Designing a minibinder against a bacterial cold-shock protein

The target is a bacterial cold-shock protein: MPAGTVKWFNDAKGYGFISQEGGDDVFVHFSAIQSDGFKSLQEGESVDFEIQQGPKGLQAANVVKTGGSSPSPSADSDLGDDSGESEEE

The starting design is a 91-residue helical minibinder: SEEEERRRRRELREARRLARRKLRERLGGDLEDEEAVLNKIIKFFEFITQTPEIAREMREIGVTNEELIDDLVEMAAREVERKRARRAAQQ

Predicted complex (target, then binder):
């Protein structure tokens, strides 16, 4: 089950791209998002998705937002876990 | 056919010209890596418009080629702005 991070998504038009580790960016259309709430993605949001191989490239299917990702992950980019680590002792 | 290929090449040249104009309007002239940014924009434009199932999805949501270029330019501009902010913060 591939995982990636939303590189960019236009919620007004309903398309964007998902960045994956060591791979090419993957196109995502809003209809591929499996969400009961907004069928939109946020830049930097973690997702699980399936890759559909087309004749000229890859597109995402069954995109699922992974709620395990916190807006405050590690010390490198945010205040969440960074706050815990940075303020520690 | 060769006629379709020639039309697609012309379309890509026009898209690149339009993307350069829009990118300069968005970020100003003299972008340090303008050609590299444009290459990325056109790579995505070509992929999206020349993959039949993706092109059909774009038509269904009503996105024109010009609007697609607008979005790709905005995406690239945000990346440039992030890099600029990171460099400024490291000075």
């Amino acid at each position: 089950m591939p995982a990636g991070t939303v590189k960019w998504f236009n919620d007004a038009k309903g398309y964007g791209f998902i960045s994956q580790e060591g791979g090419d960016d993957v196109f995502v259309h809003f209809s591929a998002i499996q969400s009961d709430g907004f069928k939109s993605l946020q830049e930097g949001e973690s997702v699980d998705f399936e890759i559909q191989q087309g004749p000229k490239g890859l597109q995402a299917a069954n995109v699922v937002k992974t709620g395990g990702s916190s807006p405050s992950p590690s010390a490198d980019s945010d205040l969440g876990d960074d706050s815990g680590e940075s303020e520690e002792e | 056919s060769e006629e379709e290929e020639r039309r697609r090449r012309r379309e890509l040249r026009e898209a690149r010209r339009l993307a350069r104009r829009k990118l300069r309007e968005r970020l100003g002239g003299d972008l340090e890596d303008e050609e590299a940014v444009l290459n990325k924009i056109i790579k995505f434009f070509e992929f999206i418009t020349q993959t039949p199932e993706i092109a059909r999805e774009m038509r269904e949501i009503g996105v024109t080629n010009e609007e697609l270029i607008d979005d790709l330019v905005e995406m690239a501009a945000r990346e440039v702005e992030r890099k600029r902010a990171r460099r400024a913060a490291q000075q």

Its second, third and fourth helices lie against the target's aromatic strands. Binder Phe44, Phe47, Ile48 and Ile54 cover the area around target Phe17 and Phe27, while binder Met58, Leu68, Asp71 and Met75 sit around target Tyr15 and Trp8. All structures and outcomes here are computed, plausible but untested by experiment. Each step alters the incumbent, the best design so far. Residues belong to the binder unless marked as the target's.

1. Problem: Glu53 grazes target Gln59, while Asp71 hydrogen-bonds to target Asn10 and Tyr15 and salt-bridges target Lys13. Which way, if any, would Glu53Ala with Asp71Phe move binding? Solution: Downward, by prediction. No reliable pose emerges. Phenylalanine cannot make the aspartate's polar bonds, a likely cause, though neither substitution is tested alone.

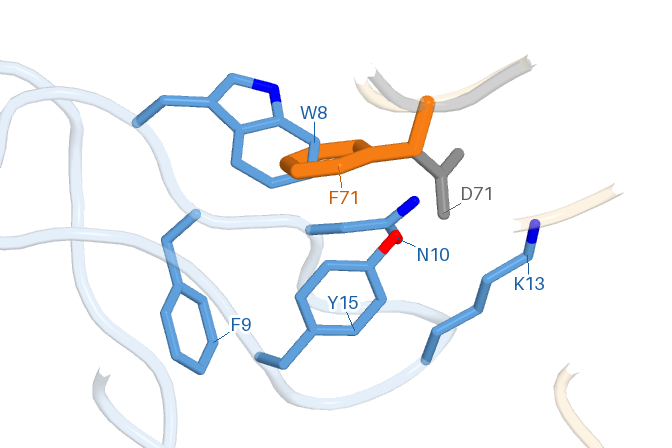
Asp71Phe, overlaid on the earlier pose near target Trp8, Asn10, Lys13 and Tyr15, with the old side chain gray, the new orange and target residues blue. Each close-up shows one of several predicted models, with close polar atoms joined by dashes; the text counts only contacts that most of the models share.

2. Problem: Glu57 rests on target His29, and Lys83 has no lasting contact. Predict the consequence of Glu57Gln and Lys83Arg. Solution: Probably stronger engagement, and both are kept. Gln57 stays on target His29 and Arg83 stays free. Elsewhere, Glu46 gains a salt bridge to target Lys56, which may help, but the substitutions' own contacts explain little.

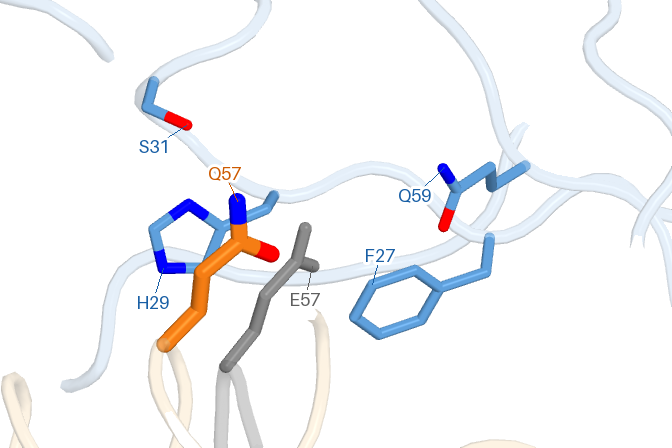
Glu57Gln beside target His29 and Gln59.

3. Problem: Phe44, in the second helix, lies against target Phe17. Does Phe44Lys impair binding? Solution: No, predicted binding improves, and the lysine stays. It still touches target Phe17 and adds a salt bridge to target Asp25. Its long chain probably supplies packing while its charged tip outweighs repulsion from nearby target Lys7.

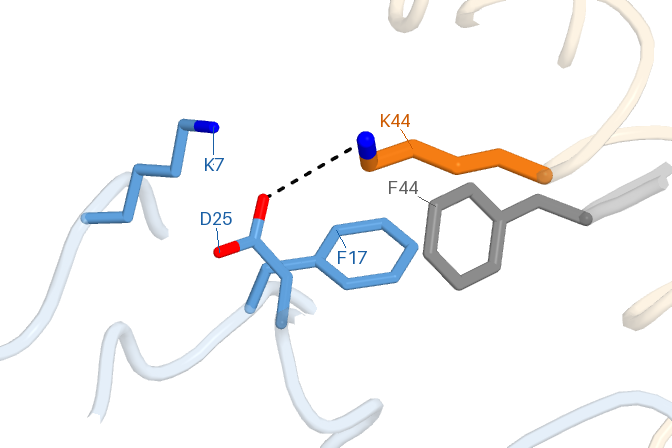
Phe44Lys with target Lys7, Phe17 and Asp25.

4. Problem: Lys44 and Glu46 pair with target Asp25 and Lys56, while Gln50 and Glu67 brush target Lys56 and Lys13, respectively. After Lys44Phe, Glu46Gly, Gln50Arg and Glu67Arg, does the binder attach better? Solution: No, it is predicted to attach far less well, with no dependable pose. Removing two salt bridges and adding arginines near target lysines could both contribute.

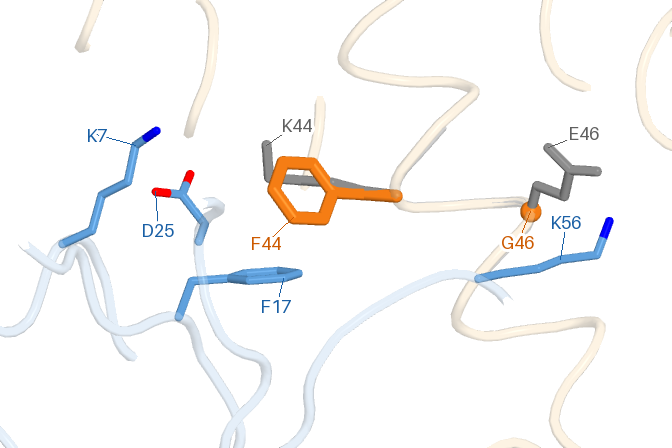
Lys44Phe and Glu46Gly, overlaid on the earlier pose near target Phe17, Asp25 and Lys56.

5. Problem: Phe47 contacts target Lys56, Gly57 and Leu58, loop residue Thr51 has no steady partner, and Arg78 skims target Trp8 and Glu43. Do Phe47Leu, Thr51Asp and Arg78Lys make binding tighter or looser? Solution: Tighter in the model, giving a new incumbent. Leu47 reaches target Phe17, and Lys78 only skims target Glu43. Asp51 settles against target Pro55 and hydrogen-bonds to the backbone of target Lys56. A firmer hold on this loop plausibly explains the shared gain.

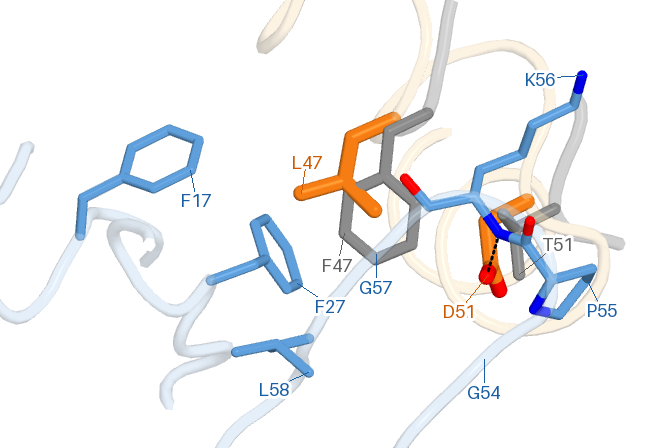
Phe47Leu and Thr51Asp with target Phe17, Pro55, Lys56 and Gly57.

6. Problem: Lys44 pairs with target Asp25, Ile48 covers target Tyr15, Phe17 and Phe27, Ile61 touches target Lys13 and His29, and Asp71 bonds to target Asn10, Lys13 and Tyr15. Evaluate Lys44Gly, Ile48Tyr, Ile61Leu and Asp71Glu: better, worse or equivalent? Solution: A much worse binder, as computed. The pose moves. Gly44 loses contact, Tyr48 turns toward target Trp8 and Asp25, Leu61 meets target Tyr15, and Glu71 keeps only the bond to target Asn10. Several anchors seem to weaken together.

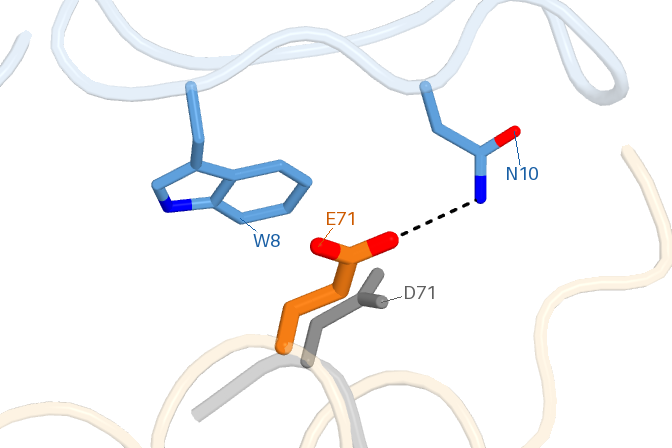
Asp71Glu near target Trp8 and Asn10, with the old binder overlaid on the new pose.

7. Problem: Ile61 touches target Lys13 and His29, Leu68 rests on target Tyr15, and Lys40 and Glu79 lack steady partners. Which way would Lys40Glu, Ile61Asp, Leu68Ile and Glu79Met move binding? Solution: Upward, the model predicts, and all are carried forward. Asp61 hydrogen-bonds to target His29 and Met79 meets target Lys7, while Glu40 stays free and Ile68 eases off target Tyr15. The histidine may prefer a polar partner, though the credit cannot be divided.

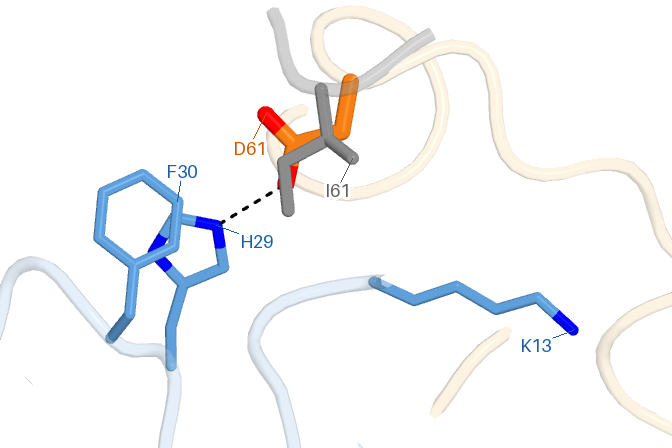
Ile61Asp with target Lys13, His29 and Phe30.

8. Problem: Ile54, in the third helix, lies on target Phe27 and Gln59, and Glu67 on target Lys13. Predict the consequence of Ile54Val and Glu67Lys. Solution: Probably much weaker engagement. Val54 keeps target Phe27 but trades target Gln59 for His29, and Asp51 leaves target Pro55. Lys67 remains against target Lys13, so like charges may compound the altered packing.

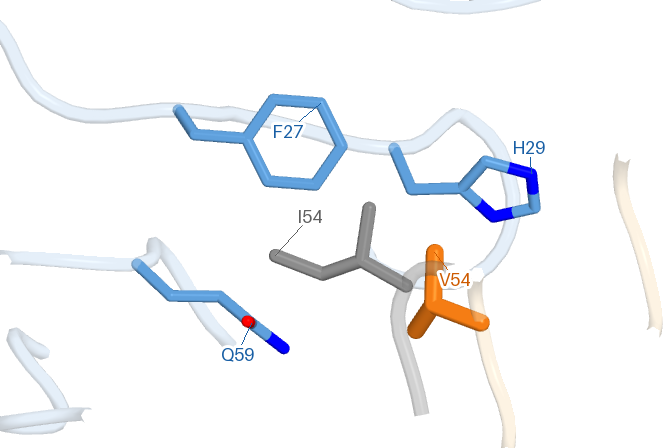
Ile54Val near target Phe27, His29 and Gln59, with the old binder overlaid on the new pose.

9. Problem: Gln50 leans on target Lys56. Does Gln50Trp impair binding? Solution: Yes, predicted binding suffers. Trp50 covers target Pro55 and Lys56, but the binder shifts, and Asp51 and Pro52 lose their packing on that loop. The bulky ring apparently displaces its neighbours.

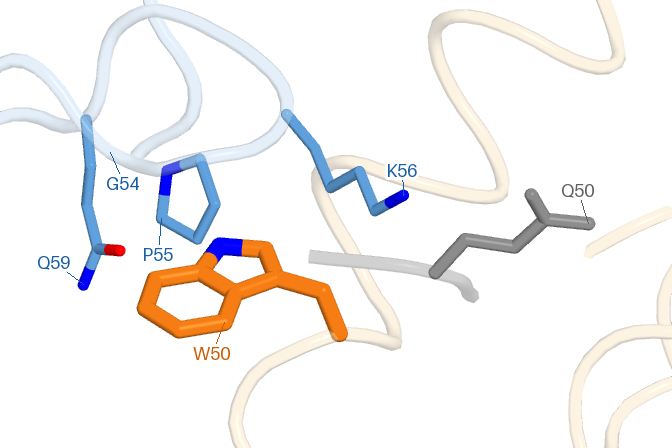
Gln50Trp beside target Pro55 and Lys56.

10. Problem: Glu3 and Leu38, in the first and second helices, make no lasting target contact. After Glu3Ala and Leu38Ile, does the binder attach better? Solution: No, far less well in the prediction. Neither new residue engages the target, yet the pose shifts and Asp51 loses its packing on target Pro55 and Lys56. The contacts do not reveal why.

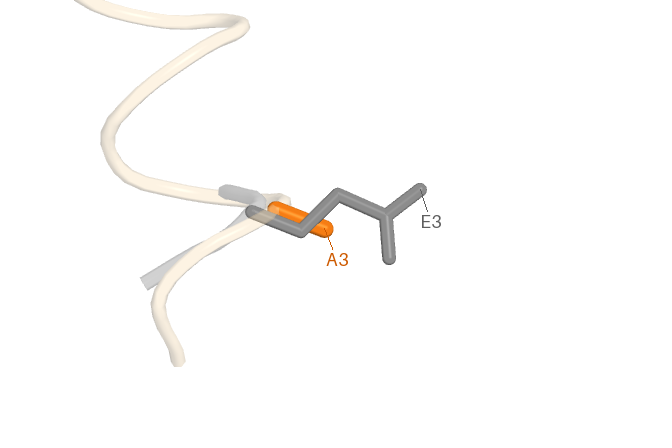
Glu3Ala, with the old binder overlaid on the new pose and no target residue close enough to draw.

11. Problem: Lys44, Ile48 and Ile54 together cover target Tyr15, Phe17 and Phe27, and Asp71 bonds to target Asn10, Lys13 and Tyr15. Do Lys44Phe, Ile48Leu, Ile54Pro and Asp71Gly make binding tighter or looser? Solution: Much looser, as modelled, and no trustworthy pose remains. Polar anchors disappear, and proline and glycine may also unsettle their helices.

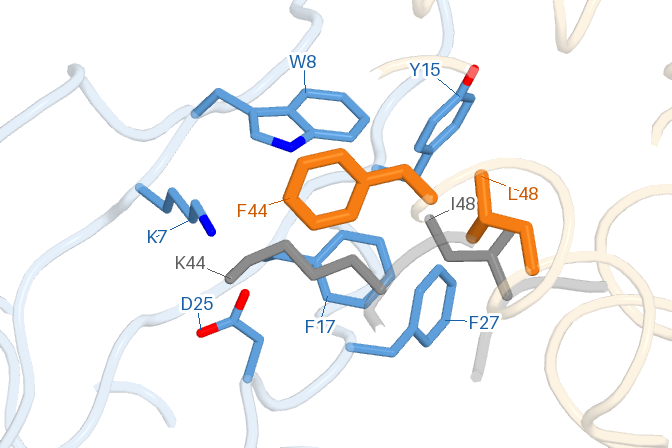
Lys44Phe and Ile48Leu with target Tyr15, Phe17, Asp25 and Phe27.

12. Problem: Glu2 and Leu27 sit in the first helix, without steady target contacts. Evaluate Glu2Pro and Leu27Val: better, worse or equivalent? Solution: A better binder by prediction, and the new incumbent. Neither replacement engages the target, so the contacts leave this gain unexplained.

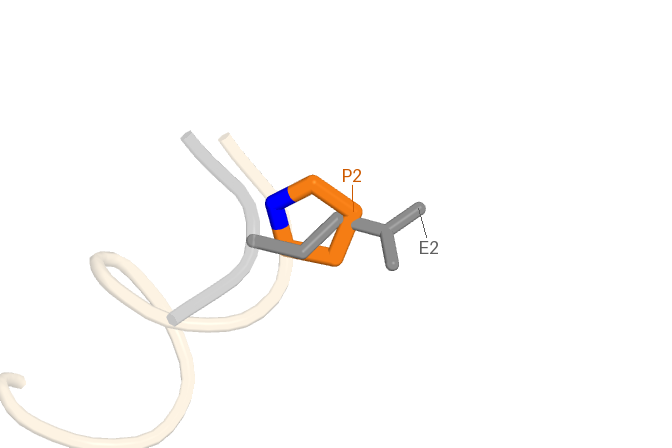
Glu2Pro, with no target residue close enough to draw.

13. Problem: Leu47 touches target Phe17, Lys56 and Gly57, Glu53 grazes target Gln59, Glu67 meets target Lys13, and Asp33 is free. Which way would Asp33Glu, Leu47Phe, Glu53Arg and Glu67Asp move binding? Solution: Sharply downward, by prediction. Phe47 adds target Phe27 and Leu58, and the other substitutions change little locally, but Asp51 loses its backbone bond to target Lys56. The larger ring may crowd that loop.

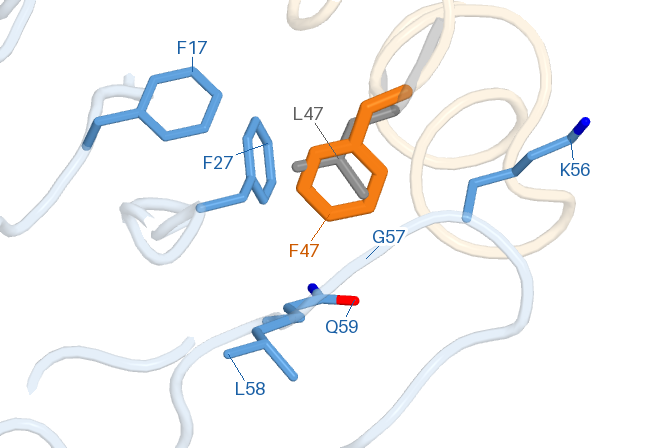
Leu47Phe with target Phe17, Phe27, Lys56 and Leu58.

14. Problem: Lys44 pairs with target Asp25, Leu47 lies on target Phe17, Lys56 and Gly57, Ile54 on target Phe27 and Gln59, and Arg86 is free. Predict the consequence of Lys44Arg, Leu47Glu, Ile54Tyr and Arg86Ser. Solution: Probably far weaker engagement. Arg44 bridges both target Asp24 and Asp25, but Glu47 gives up its packing and nears the like-charged target Asp24. Tyr54 leaves target Gln59, and Asp51's backbone bond breaks. These losses likely outweigh the extra salt bridge.

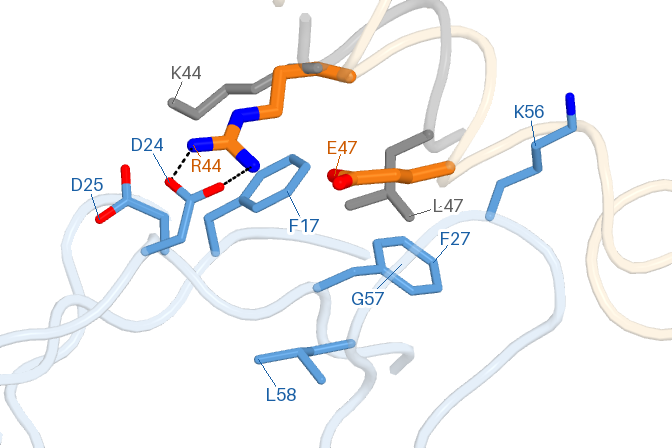
Lys44Arg and Leu47Glu with target Phe17, Asp24 and Asp25.

15. Problem: Asp51 grips target Pro55 and Lys56, Glu67 touches target Lys13, and Glu40 has no steady partner. Do Glu40Leu, Asp51Ser and Glu67Met impair binding? Solution: Yes, predicted binding falls steeply. In a shifted pose, Leu40 meets target Leu79 and Met67 stays on target Lys13, but Ser51 only brushes target Gln59. Gln50 takes over the backbone bond to target Lys56, apparently an inadequate replacement for the aspartate's grip.

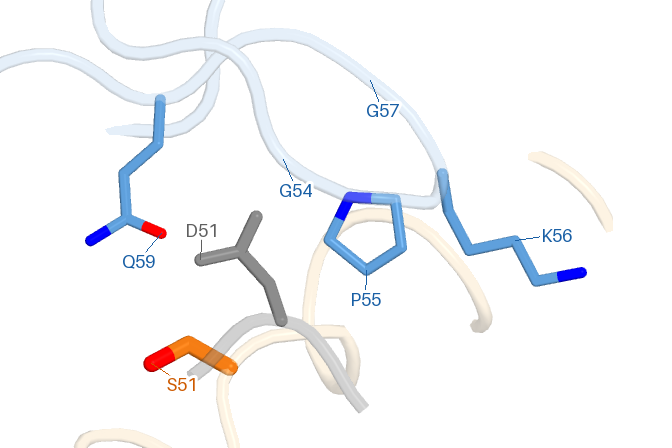
Asp51Ser near target Pro55, Lys56 and Gln59.

16. Problem: In the fourth helix, Met75 rests on target Trp8 and Glu67 on target Lys13. Gly29 and Glu66 lack steady contacts. After Gly29Asp, Glu66Gln, Glu67Gln and Met75Ser, does the binder attach better? Solution: Yes, the model predicts so, and all are retained. Ser75 keeps touching target Trp8 and adds a hydrogen bond to it, while the others keep their contact patterns. That bond is a plausible, unisolated contributor.

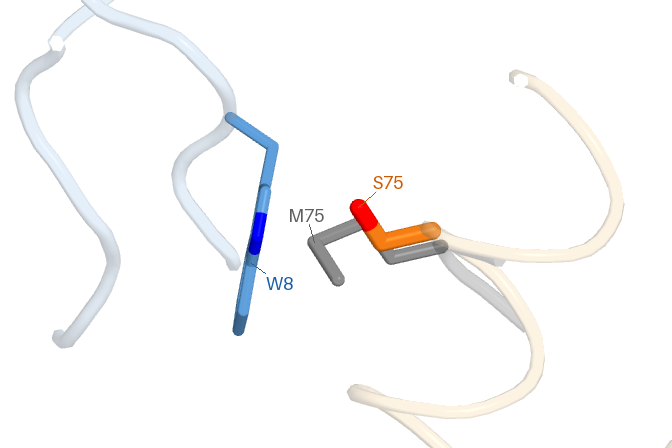
Met75Ser beside target Trp8.

17. Problem: Arg8 lies near the like-charged target Lys56, and Ile54 sits on target Phe27 and Gln59. Do Arg8Glu and Ile54Ala make binding tighter or looser? Solution: Far looser, as computed. Glu8 gains a salt bridge to target Lys56, but Glu46 loses its own, Ala54 loses contact and Asp51's backbone bond breaks. Alanine is probably too small here, and Glu8 may compete for the lysine.

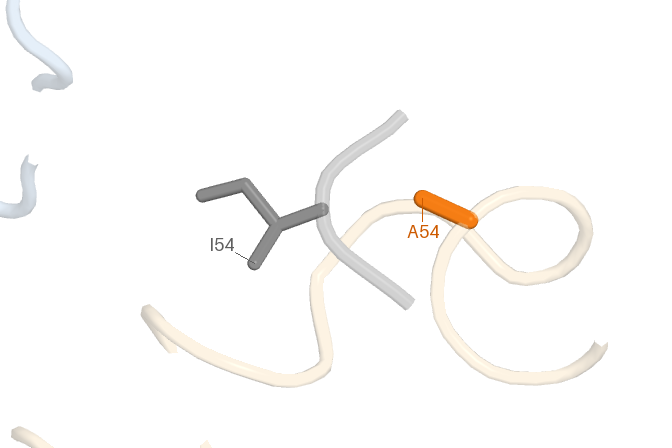
Ile54Ala, with the old binder overlaid on the new pose and no target residue close enough to draw.

The best design comes from step 16, with a confidently modelled interface and predicted binding far better than at the start: SPEEERRRRRELREARRLARRKLRERVGDDLEDEEAVLNEIIKKFELITQDPEIARQMREDGVTNQQIIDDLVESAAKMVERRRARRAAQQ

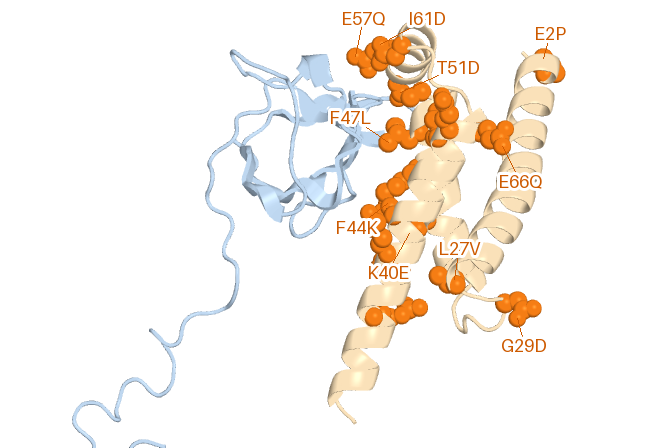
The final complex, with the target pale blue, the binder pale orange and side chains that differ from the start as orange spheres.

The predictions favor medium-sized hydrophobic side chains over the target's aromatic face: Leu47, Ile48, Ile54 and Met58 against target Tyr15, Phe17 and Phe27. Around these, they favor matched polar partners: Lys44 for target Asp25, Glu46 for target Lys56, Asp51 for that lysine's backbone, Asp61 for target His29, Asp71 for target Asn10, Lys13 and Tyr15, and Ser75 for target Trp8.

They disfavor tryptophan at position 50, and variants that replace Ile54 or Asp71 or put positive charge at 67. Only the substitutions Phe44Lys and Gln50Trp are tested alone, so the other preferences are inferences. Above all, avoid loosening Asp51's hold on the target's Pro55–Lys56 loop, a loss that recurs among designs predicted to bind worse.